Nanobody design against a putative metal-sulfur cluster biosynthetic enzyme

The target was a putative metal-sulfur cluster biosynthetic enzyme from Desulfomonile tiedjei.

Target sequence, possibly one domain of the protein: MSRRDELEQVLSQIIDPETGLSIVRMEIIHDLAEHDGKVSLVFRPSSPVCPMAYSLANAIKQKIGSIEWVDSVTINVENFVRADHLQSLLNG

Starting nanobody, numbered sequentially along the chain: QVQLQESGGGLVQPGGSLRLSCSASGSSISRYVLGWYRQALGKQRELVANIFSDGYINYIDSVKGRFTISRDNAKNMVYLQMNSLKPEDTAVYFCNAHNIGLTADYPNGYYWGQGTQVTVSS

Here is the predicted structure of the unmutated complex.
């Protein structure tokens, strides 16, 4: 299994409790990239105001960070009213 | 664990006002993001307003200037003052409490009330 396939597999396990759908089917993860154990992505929550964005972004970080070869995870938040606040919690 | 109960819904004419209340029990809500959501018949539930523990407030555009969210942490209460009501505001309104600091308990850490009906009709 490639590193990319492994990332997509763990992300597919995260279900949005509001929709019941996997987050990979909701097009909220963009620009997923891996280089030498450094993972980056753009998180665009489906609602610009809903605080579920915090729970989902934290779940994304935890799932990716649990992979043995992952050294770091960087999540850039877009289209969210408190993007800077959420990014500071995720990356701080 | 937090239990939420809404009250204050009812039937009101266009242009009228209602004040919704949400009582929390089980735990203090002081660290939660508190919100009001609504679900109209045949539509998905949508956020109306929320208020963070640090006082940051959001409203959707359609209610800005008409609705006011507030919280009273000492009483474990959150409120929605709804003025200048329109037929488009007709929905079941739900209170929500969301602990955004809980990373280990996903999808836990958020709670819903049972809802209160608001009907705006002449």
């Amino acid at each position: 299994m490639s590193r990319r396939d492994e990332l997509e597999q763990v992300l597919s396990q995260i279900i949005d409790p509001e929709t019941g759908l996997s987050i990979v089917r909701m097009e909220i993860i963009h620009d997923l990239a891996e280089h030498d154990g450094k993972v980056s992505l753009v998180f665009r929550p489906s609602s610009p105001v809903c605080p579920m964005a915090y729970s989902l972004a934290n779940a994304i970080k935890q799932k990716i960070g649990s992979i043995e070869w992952v050294d770091s995870v960087t999540i850039n938040v877009e289209n969210f009213v408190r993007a800077d606040h959420l990014q500071s919690l995720l990356n701080g | 664990q937090v239990q939420l109960q809404e009250s204050g819904g009812g039937l009101v004419q266009p242009g009228g006002s209602l004040r919704l209340s949400c009582s929390a029990s089980g735990s203090s809500i002081s660290r939660y993001v508190l919100g009001w959501y609504r679900q109209a018949l045949g539509k998905q539930r949508e956020l109306v307003a929320n208020i963070f523990s640090d006082g940051y407030i959001n409203y959707i555009d359609s209610v800005k200037g008409r609705f006011t969210i507030s919280r009273d942490n000492a009483k474990n209460m959150v409120y929605l003052q709804m003025n200048s009501l329109k037929p488009e505001d007709t929905a079941v309104y739900f209170c929500n409490a969301h602990n955004i600091g809980l990373t280990a308990d996903y999808p836990n850490g958020y709670y819903w009330g049972q809802g209160t009906q608001v009907t705006v009709s002449s």

All structures, and all judgments of whether a replacement raised, lowered or preserved binding, were computed rather than measured.

The first candidate carried Tyr56Phe and Asn58Val in the binder's CDR2, and it scored above the starting design. Tyr56 had rested against target Arg82, and Phe56 kept that contact while also reaching target Val81. Binder Asn58 had only grazed target Val49 and Val81, whereas Val58 packed against both. Less polar side chains plausibly suited these two valines, although neither replacement was tested alone. Elsewhere, binder Asn50 gained contact with target Pro51, and binder Tyr106 lost contact with target Ala59. This candidate became the parent sequence.

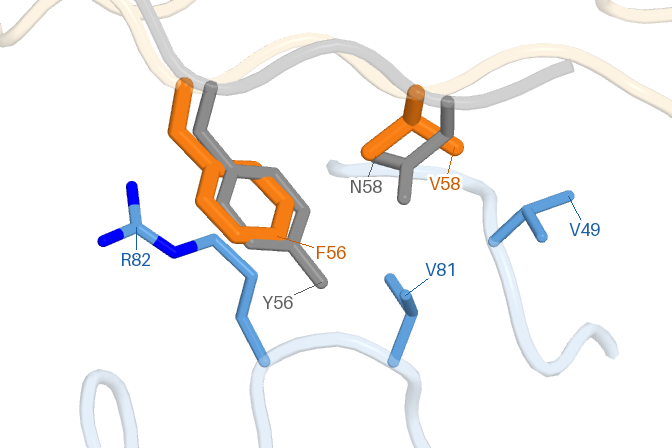
Tyr56Phe and Asn58Val beside target Val49, Val81 and Arg82, with old side chains in gray, new ones in orange and target residues in blue. Throughout, dashed lines are the polar contacts of just the one model drawn; the text goes by what most predictions agree on, which may be fewer bonds.

Arg31Ile in CDR1 was combined with Asn108Asp in CDR3, and computed binding went up. Neither position had a stable contact with the target before or after, so the contacts did not explain the gain. Both replacements were carried into the parent sequence.

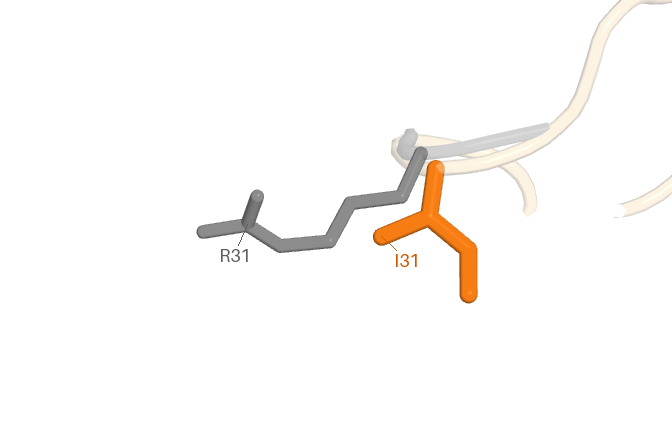
Arg31Ile, with no target residue near enough to be drawn.

A candidate with Phe52Leu in CDR2 and Tyr106Arg in CDR3 scored far below the parent sequence. Phe52 had packed against target Tyr54 and Arg82, while Tyr106 held no consistent contact in this parent. The candidate could not be placed reliably on the target, so its contacts were unknown. Losing an aromatic ring beside a tyrosine and an arginine was a plausible cause, but it could not be separated from the added positive charge.

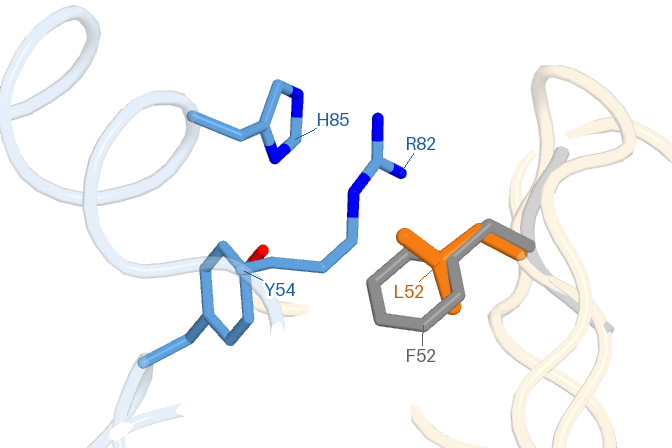
Phe52Leu overlaid on the parent's pose, with target Tyr54, Arg82 and His85.

Asn50His and Phe56Pro, both in CDR2, were predicted to weaken binding greatly. His50 kept the contact with target Pro51 and added a hydrogen bond to the backbone of target Val49, and Pro56 still touched target Arg82. Farther away, however, hydrogen bonds disappeared between the binder's Leu102 backbone and target Asn58, and between binder Tyr110 and target Glu18. A rigid proline or a bulkier histidine may have changed how the loops were seated. The pair was dropped.

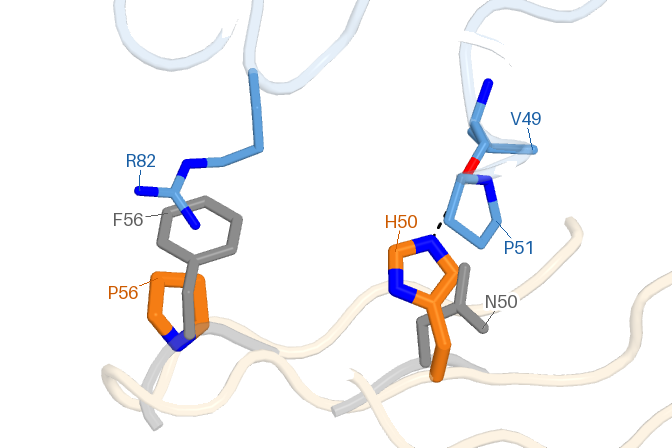
Asn50His and Phe56Pro near target Val49, Pro51 and Arg82.

With Phe52Glu alone, computed binding went down sharply. No dependable bound structure emerged, and this time the loss could be assigned to binder position 52. Glutamate might have seemed a natural partner for target Arg82, but the result suggested that the site formed by that arginine and target Tyr54 favored a broad nonpolar ring over a complementary charge. Phe52 was kept.

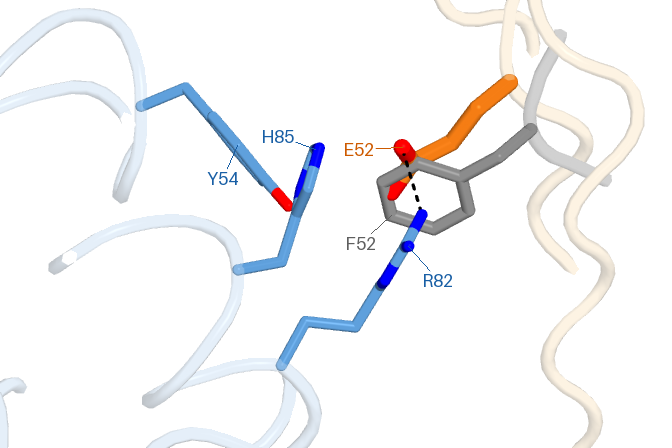
Phe52Glu with target Tyr54, Arg82 and His85.

The CDR3 replacements Thr103Ser and Ala104Thr left computed binding essentially unchanged. Thr103 had lain against target Asn58 and Gln62, while Ser103 touched target Asn58 and Ala59 and hydrogen-bonded to Gln62. Ala104 had only brushed the target, whereas Thr104 packed against target Pro17, Ser55 and Leu56 and formed a backbone-to-backbone hydrogen bond with Ser55. The bond from the binder's Leu102 backbone to target Asn58 was lost, perhaps offsetting these additions. The parent sequence stayed as it was.

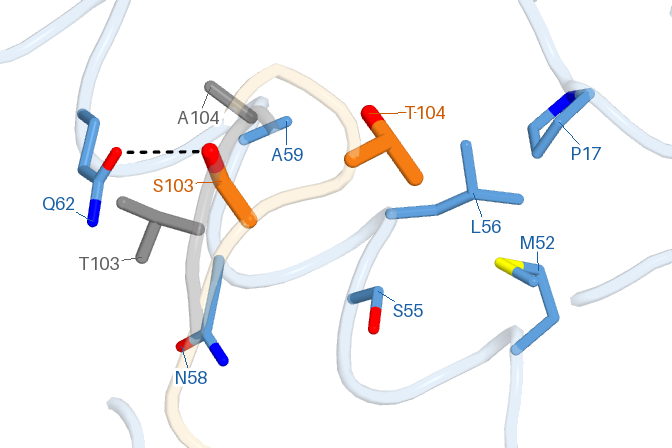
Thr103Ser and Ala104Thr among target residues including Pro17, Ser55, Asn58 and Gln62.

The candidate pairing Val33Glu in CDR1 with Tyr106Trp in CDR3 was far inferior by the score. Val33 had packed against target Pro51, which Glu33 hardly reached. Trp106 found contacts with target Ile14, Ser55 and Ala59, but the binder shifted. Despite some other new packing, binder Val58 left target Val81, binder His98 left target Pro51, and the binder's Ile100 backbone lost its hydrogen bond to target Asn58. A charge beside the nonpolar proline was probably unfavorable, though the tryptophan may also have contributed.

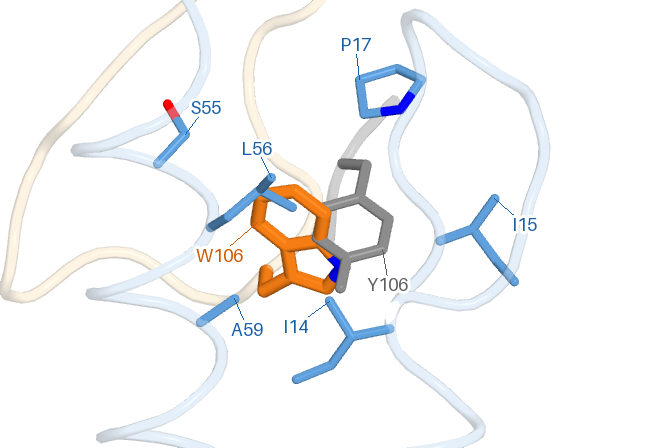
Tyr106Trp with target Ile14, Pro17, Ser55 and Ala59, the parent overlaid on the candidate's pose.

The single CDR2 replacement Asp54Asn was predicted to weaken binding severely. Asp54 had formed a salt bridge with target Arg82. Asn54 made no lasting contact, and the binder adopted a different pose. Because asparagine is nearly the same size as aspartate but neutral, the charge itself appeared to help hold the binder in place. The parent sequence kept its aspartate.

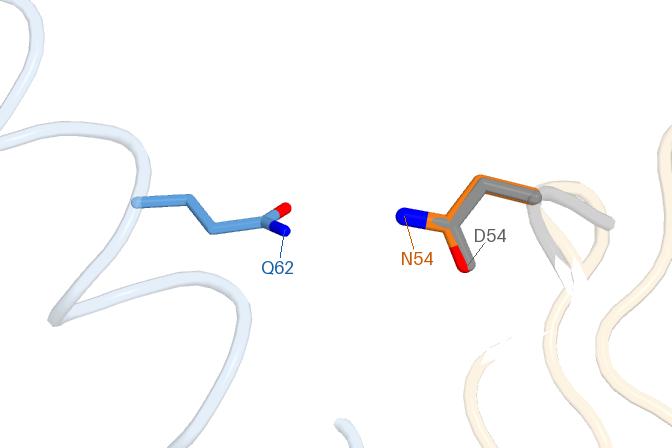
Asp54Asn with target Gln62, the parent overlaid on the candidate's pose.

Leu102Ala and Tyr106Trp, both in CDR3, together scored below the parent sequence. Leu102 had hydrogen-bonded through its backbone to target Asn58, while Ala102 only skimmed target Ser55. Trp106 gained packing against target Pro17, Met52 and Ser55. Alanine has the same backbone groups as leucine, so the missing bond pointed to a change in loop conformation, which either replacement could have caused.

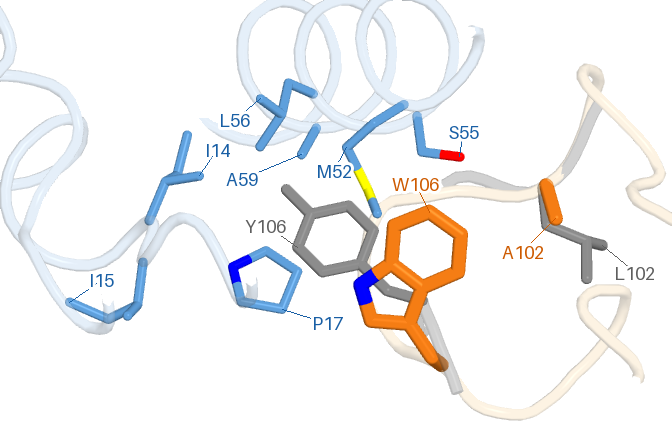
Leu102Ala and Tyr106Trp near target Pro17, Met52 and Ser55.

When Ile100Leu was made in CDR3, computed binding fell steeply. Both residues packed against target Tyr54, but Leu100 lacked the backbone hydrogen bond to target Asn58. Binder Thr103 also lost contact with that asparagine, and binder Tyr110 lost its hydrogen bond to target Glu18. Isoleucine branches closer to the backbone than leucine does, and that shape may have supported the loop's fit along the target helix. Ile100 was retained.

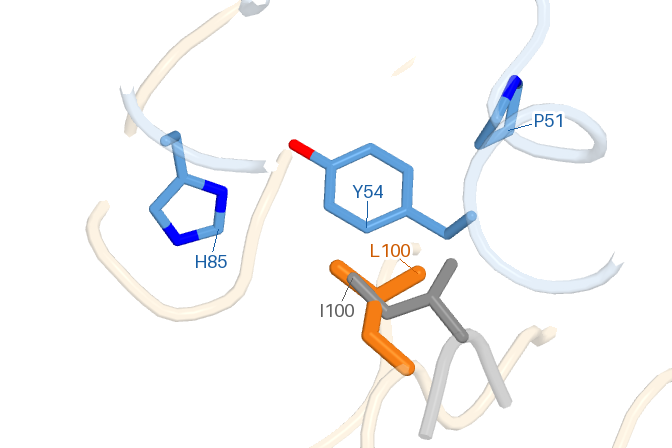
Ile100Leu with target Pro51, Tyr54 and His85.

A candidate combining Leu102Arg with Tyr106Trp was inferior by the score. Arg102 made only glancing contact with target Asn58 in place of the backbone hydrogen bond. Trp106 touched target Pro17, while binder His98 lost its packing against target Met52. As with the alanine version, new tryptophan contact came alongside the loss of an existing bond, and the two replacements could not be judged separately. Neither was adopted.

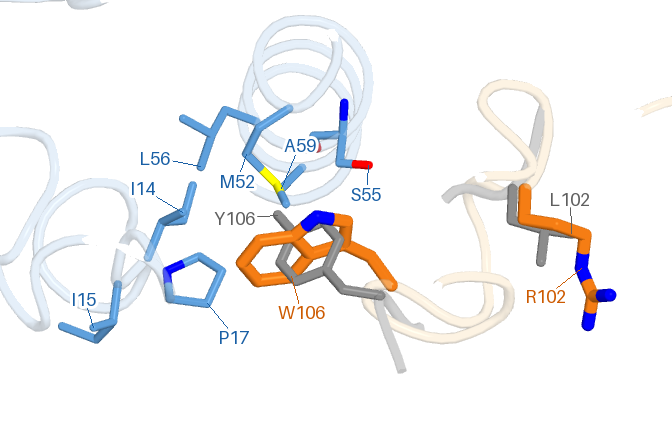
Leu102Arg and Tyr106Trp with target Pro17, Met52 and Ser55, the parent overlaid on the candidate's pose.

Phe52Trp and Ile100Phe together scored far below the parent sequence. Trp52 kept contact with target Arg82 but not target Tyr54, and Phe100 touched that tyrosine without making the backbone bond to target Asn58. The binder moved, bringing its Phe56 against target Val81 but separating its Leu102 and Thr103 from target Asn58 and breaking the bond between its Tyr110 and target Glu18. One or both larger rings may have crowded the space around target Tyr54.

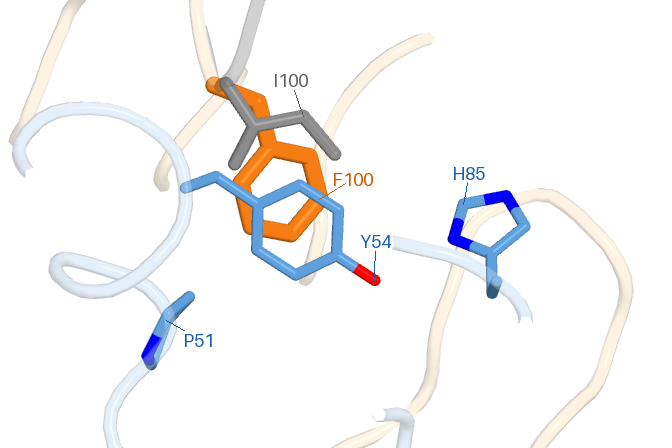
Ile100Phe beside target Pro51, Tyr54 and His85.

Tyr106Asp, made alone in CDR3, was predicted to strengthen binding. Neither the tyrosine nor the aspartate held a persistent contact with the target. Nearby, binder Ala104 and Tyr110 gained packing against target Pro17, although Tyr110 gave up its hydrogen bond to target Glu18. The benefit therefore seemed indirect, perhaps because a small, solvent-friendly residue let its neighbors settle onto the target. This candidate became the parent sequence.

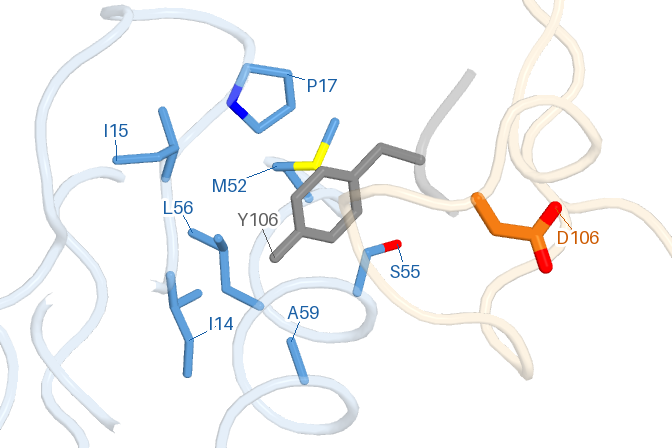
Tyr106Asp with target residues including Pro17, Met52 and Ser55.

The candidate with Gly101His in CDR3 was superior by the score. Gly101 had made only marginal contact with target Asn58, whereas His101 packed against target Leu89. The ring probably helped by covering a nonpolar surface that glycine could not reach, and replacing glycine may also have made the loop less flexible. His101 joined the parent sequence.

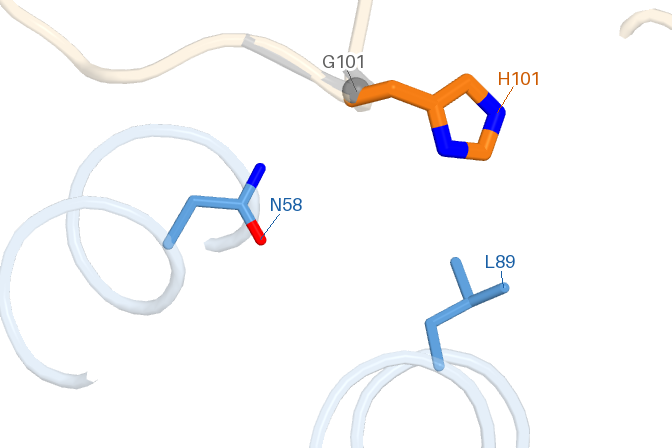
Gly101His with target Asn58 and Leu89.

With Phe52Ala in CDR2 and Tyr110Pro in CDR3, computed binding dropped by a wide margin. In the parent, Phe52 lay against target Tyr54 and Arg82, and Tyr110 against target Met52. The candidate lacked both rings, and its placement was too uncertain to assign contacts. The result fitted the earlier losses at binder position 52 and left the separate cost of the proline unknown.

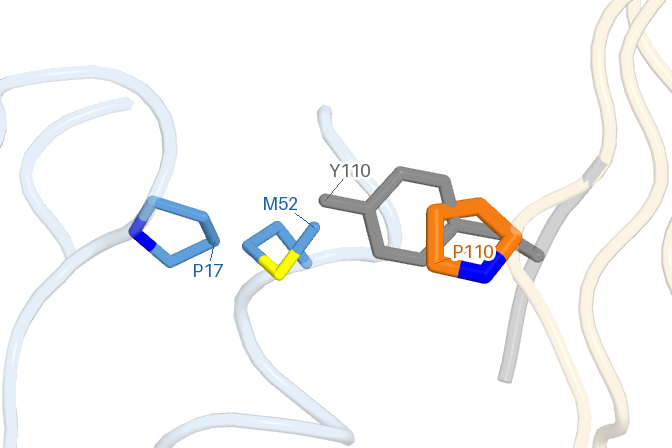
Tyr110Pro overlaid on the parent's pose, with target Pro17 and Met52.

Phe52Leu together with His101Phe was predicted to weaken binding greatly. The old residues had contacted target Tyr54 and Arg82, and target Leu89, respectively, but no trustworthy complex was obtained for the new ones. Every candidate with a nonaromatic residue at binder position 52 had behaved this way, which made the leucine the likelier cause, though His101Phe was never tested alone.

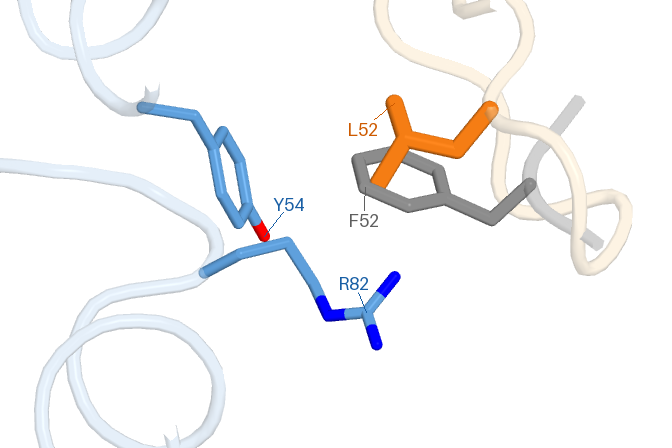
Phe52Leu beside target Tyr54 and Arg82.

A candidate with Asn50Leu in CDR2 and Leu102Ile in CDR3 scored below the parent sequence. Leu50 packed against target Pro51 as the asparagine had, and Ile102 preserved the backbone hydrogen bond to target Asn58. The contacts offered no explanation for the decline, and neither replacement was kept.

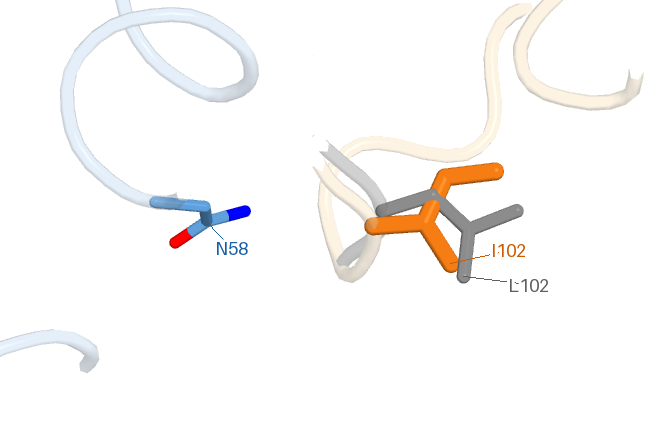
Leu102Ile with target Asn58.

The best design overall carried Arg31Ile, Tyr56Phe, Asn58Val, Gly101His, Tyr106Asp and Asn108Asp. It scored far above the starting nanobody, and its interface was predicted with confidence.

Final sequence: QVQLQESGGGLVQPGGSLRLSCSASGSSISIYVLGWYRQALGKQRELVANIFSDGFIVYIDSVKGRFTISRDNAKNMVYLQMNSLKPEDTAVYFCNAHNIHLTADDPDGYYWGQGTQVTVSS

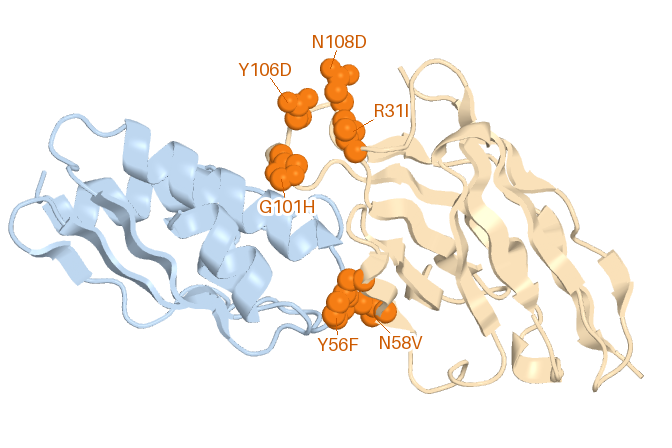
The whole final complex, with the target in pale blue, the binder in pale orange and side chains that differ from the start as orange spheres.

In CDR2, the predictions favored a binder built around target Arg82, with a negative charge at binder position 54 for the salt bridge and phenylalanine at 52 against both the arginine and target Tyr54. Nonpolar binder residues completed this side of the interface: Phe56 on target Arg82, Val58 on target Val49 and Val81, and framework Leu47 on target Val49. Binder Asn50 lay against target Pro51.

In CDR3, they favored isoleucine at 100 against target Tyr54, histidine at 101 against target Leu89, and a loop shape that let the backbones of binder residues 100 and 102 bond to target Asn58. Small residues at binder positions 103 and 104 fitted along the target helix. Binder His98, never varied, covered target Pro51 and Met52 and bonded to target Ser55, while the ring of binder Tyr110 also met the methionine. At binder position 106, aspartate was preferred to tyrosine even without a direct contact.

The clearest replacements to avoid, by these predictions, were Phe52Glu, Asp54Asn and Ile100Leu, each very costly alone. Other replacements of Phe52, prolines at binder positions 56 and 110, glutamate at 33, tryptophan at 106 and changes at 50 or 102 appeared only in unfavorable pairs, so the case against each was less certain. Across the candidates, new contacts did not improve computed binding when they came with the loss of the backbone hydrogen bonds to target Asn58.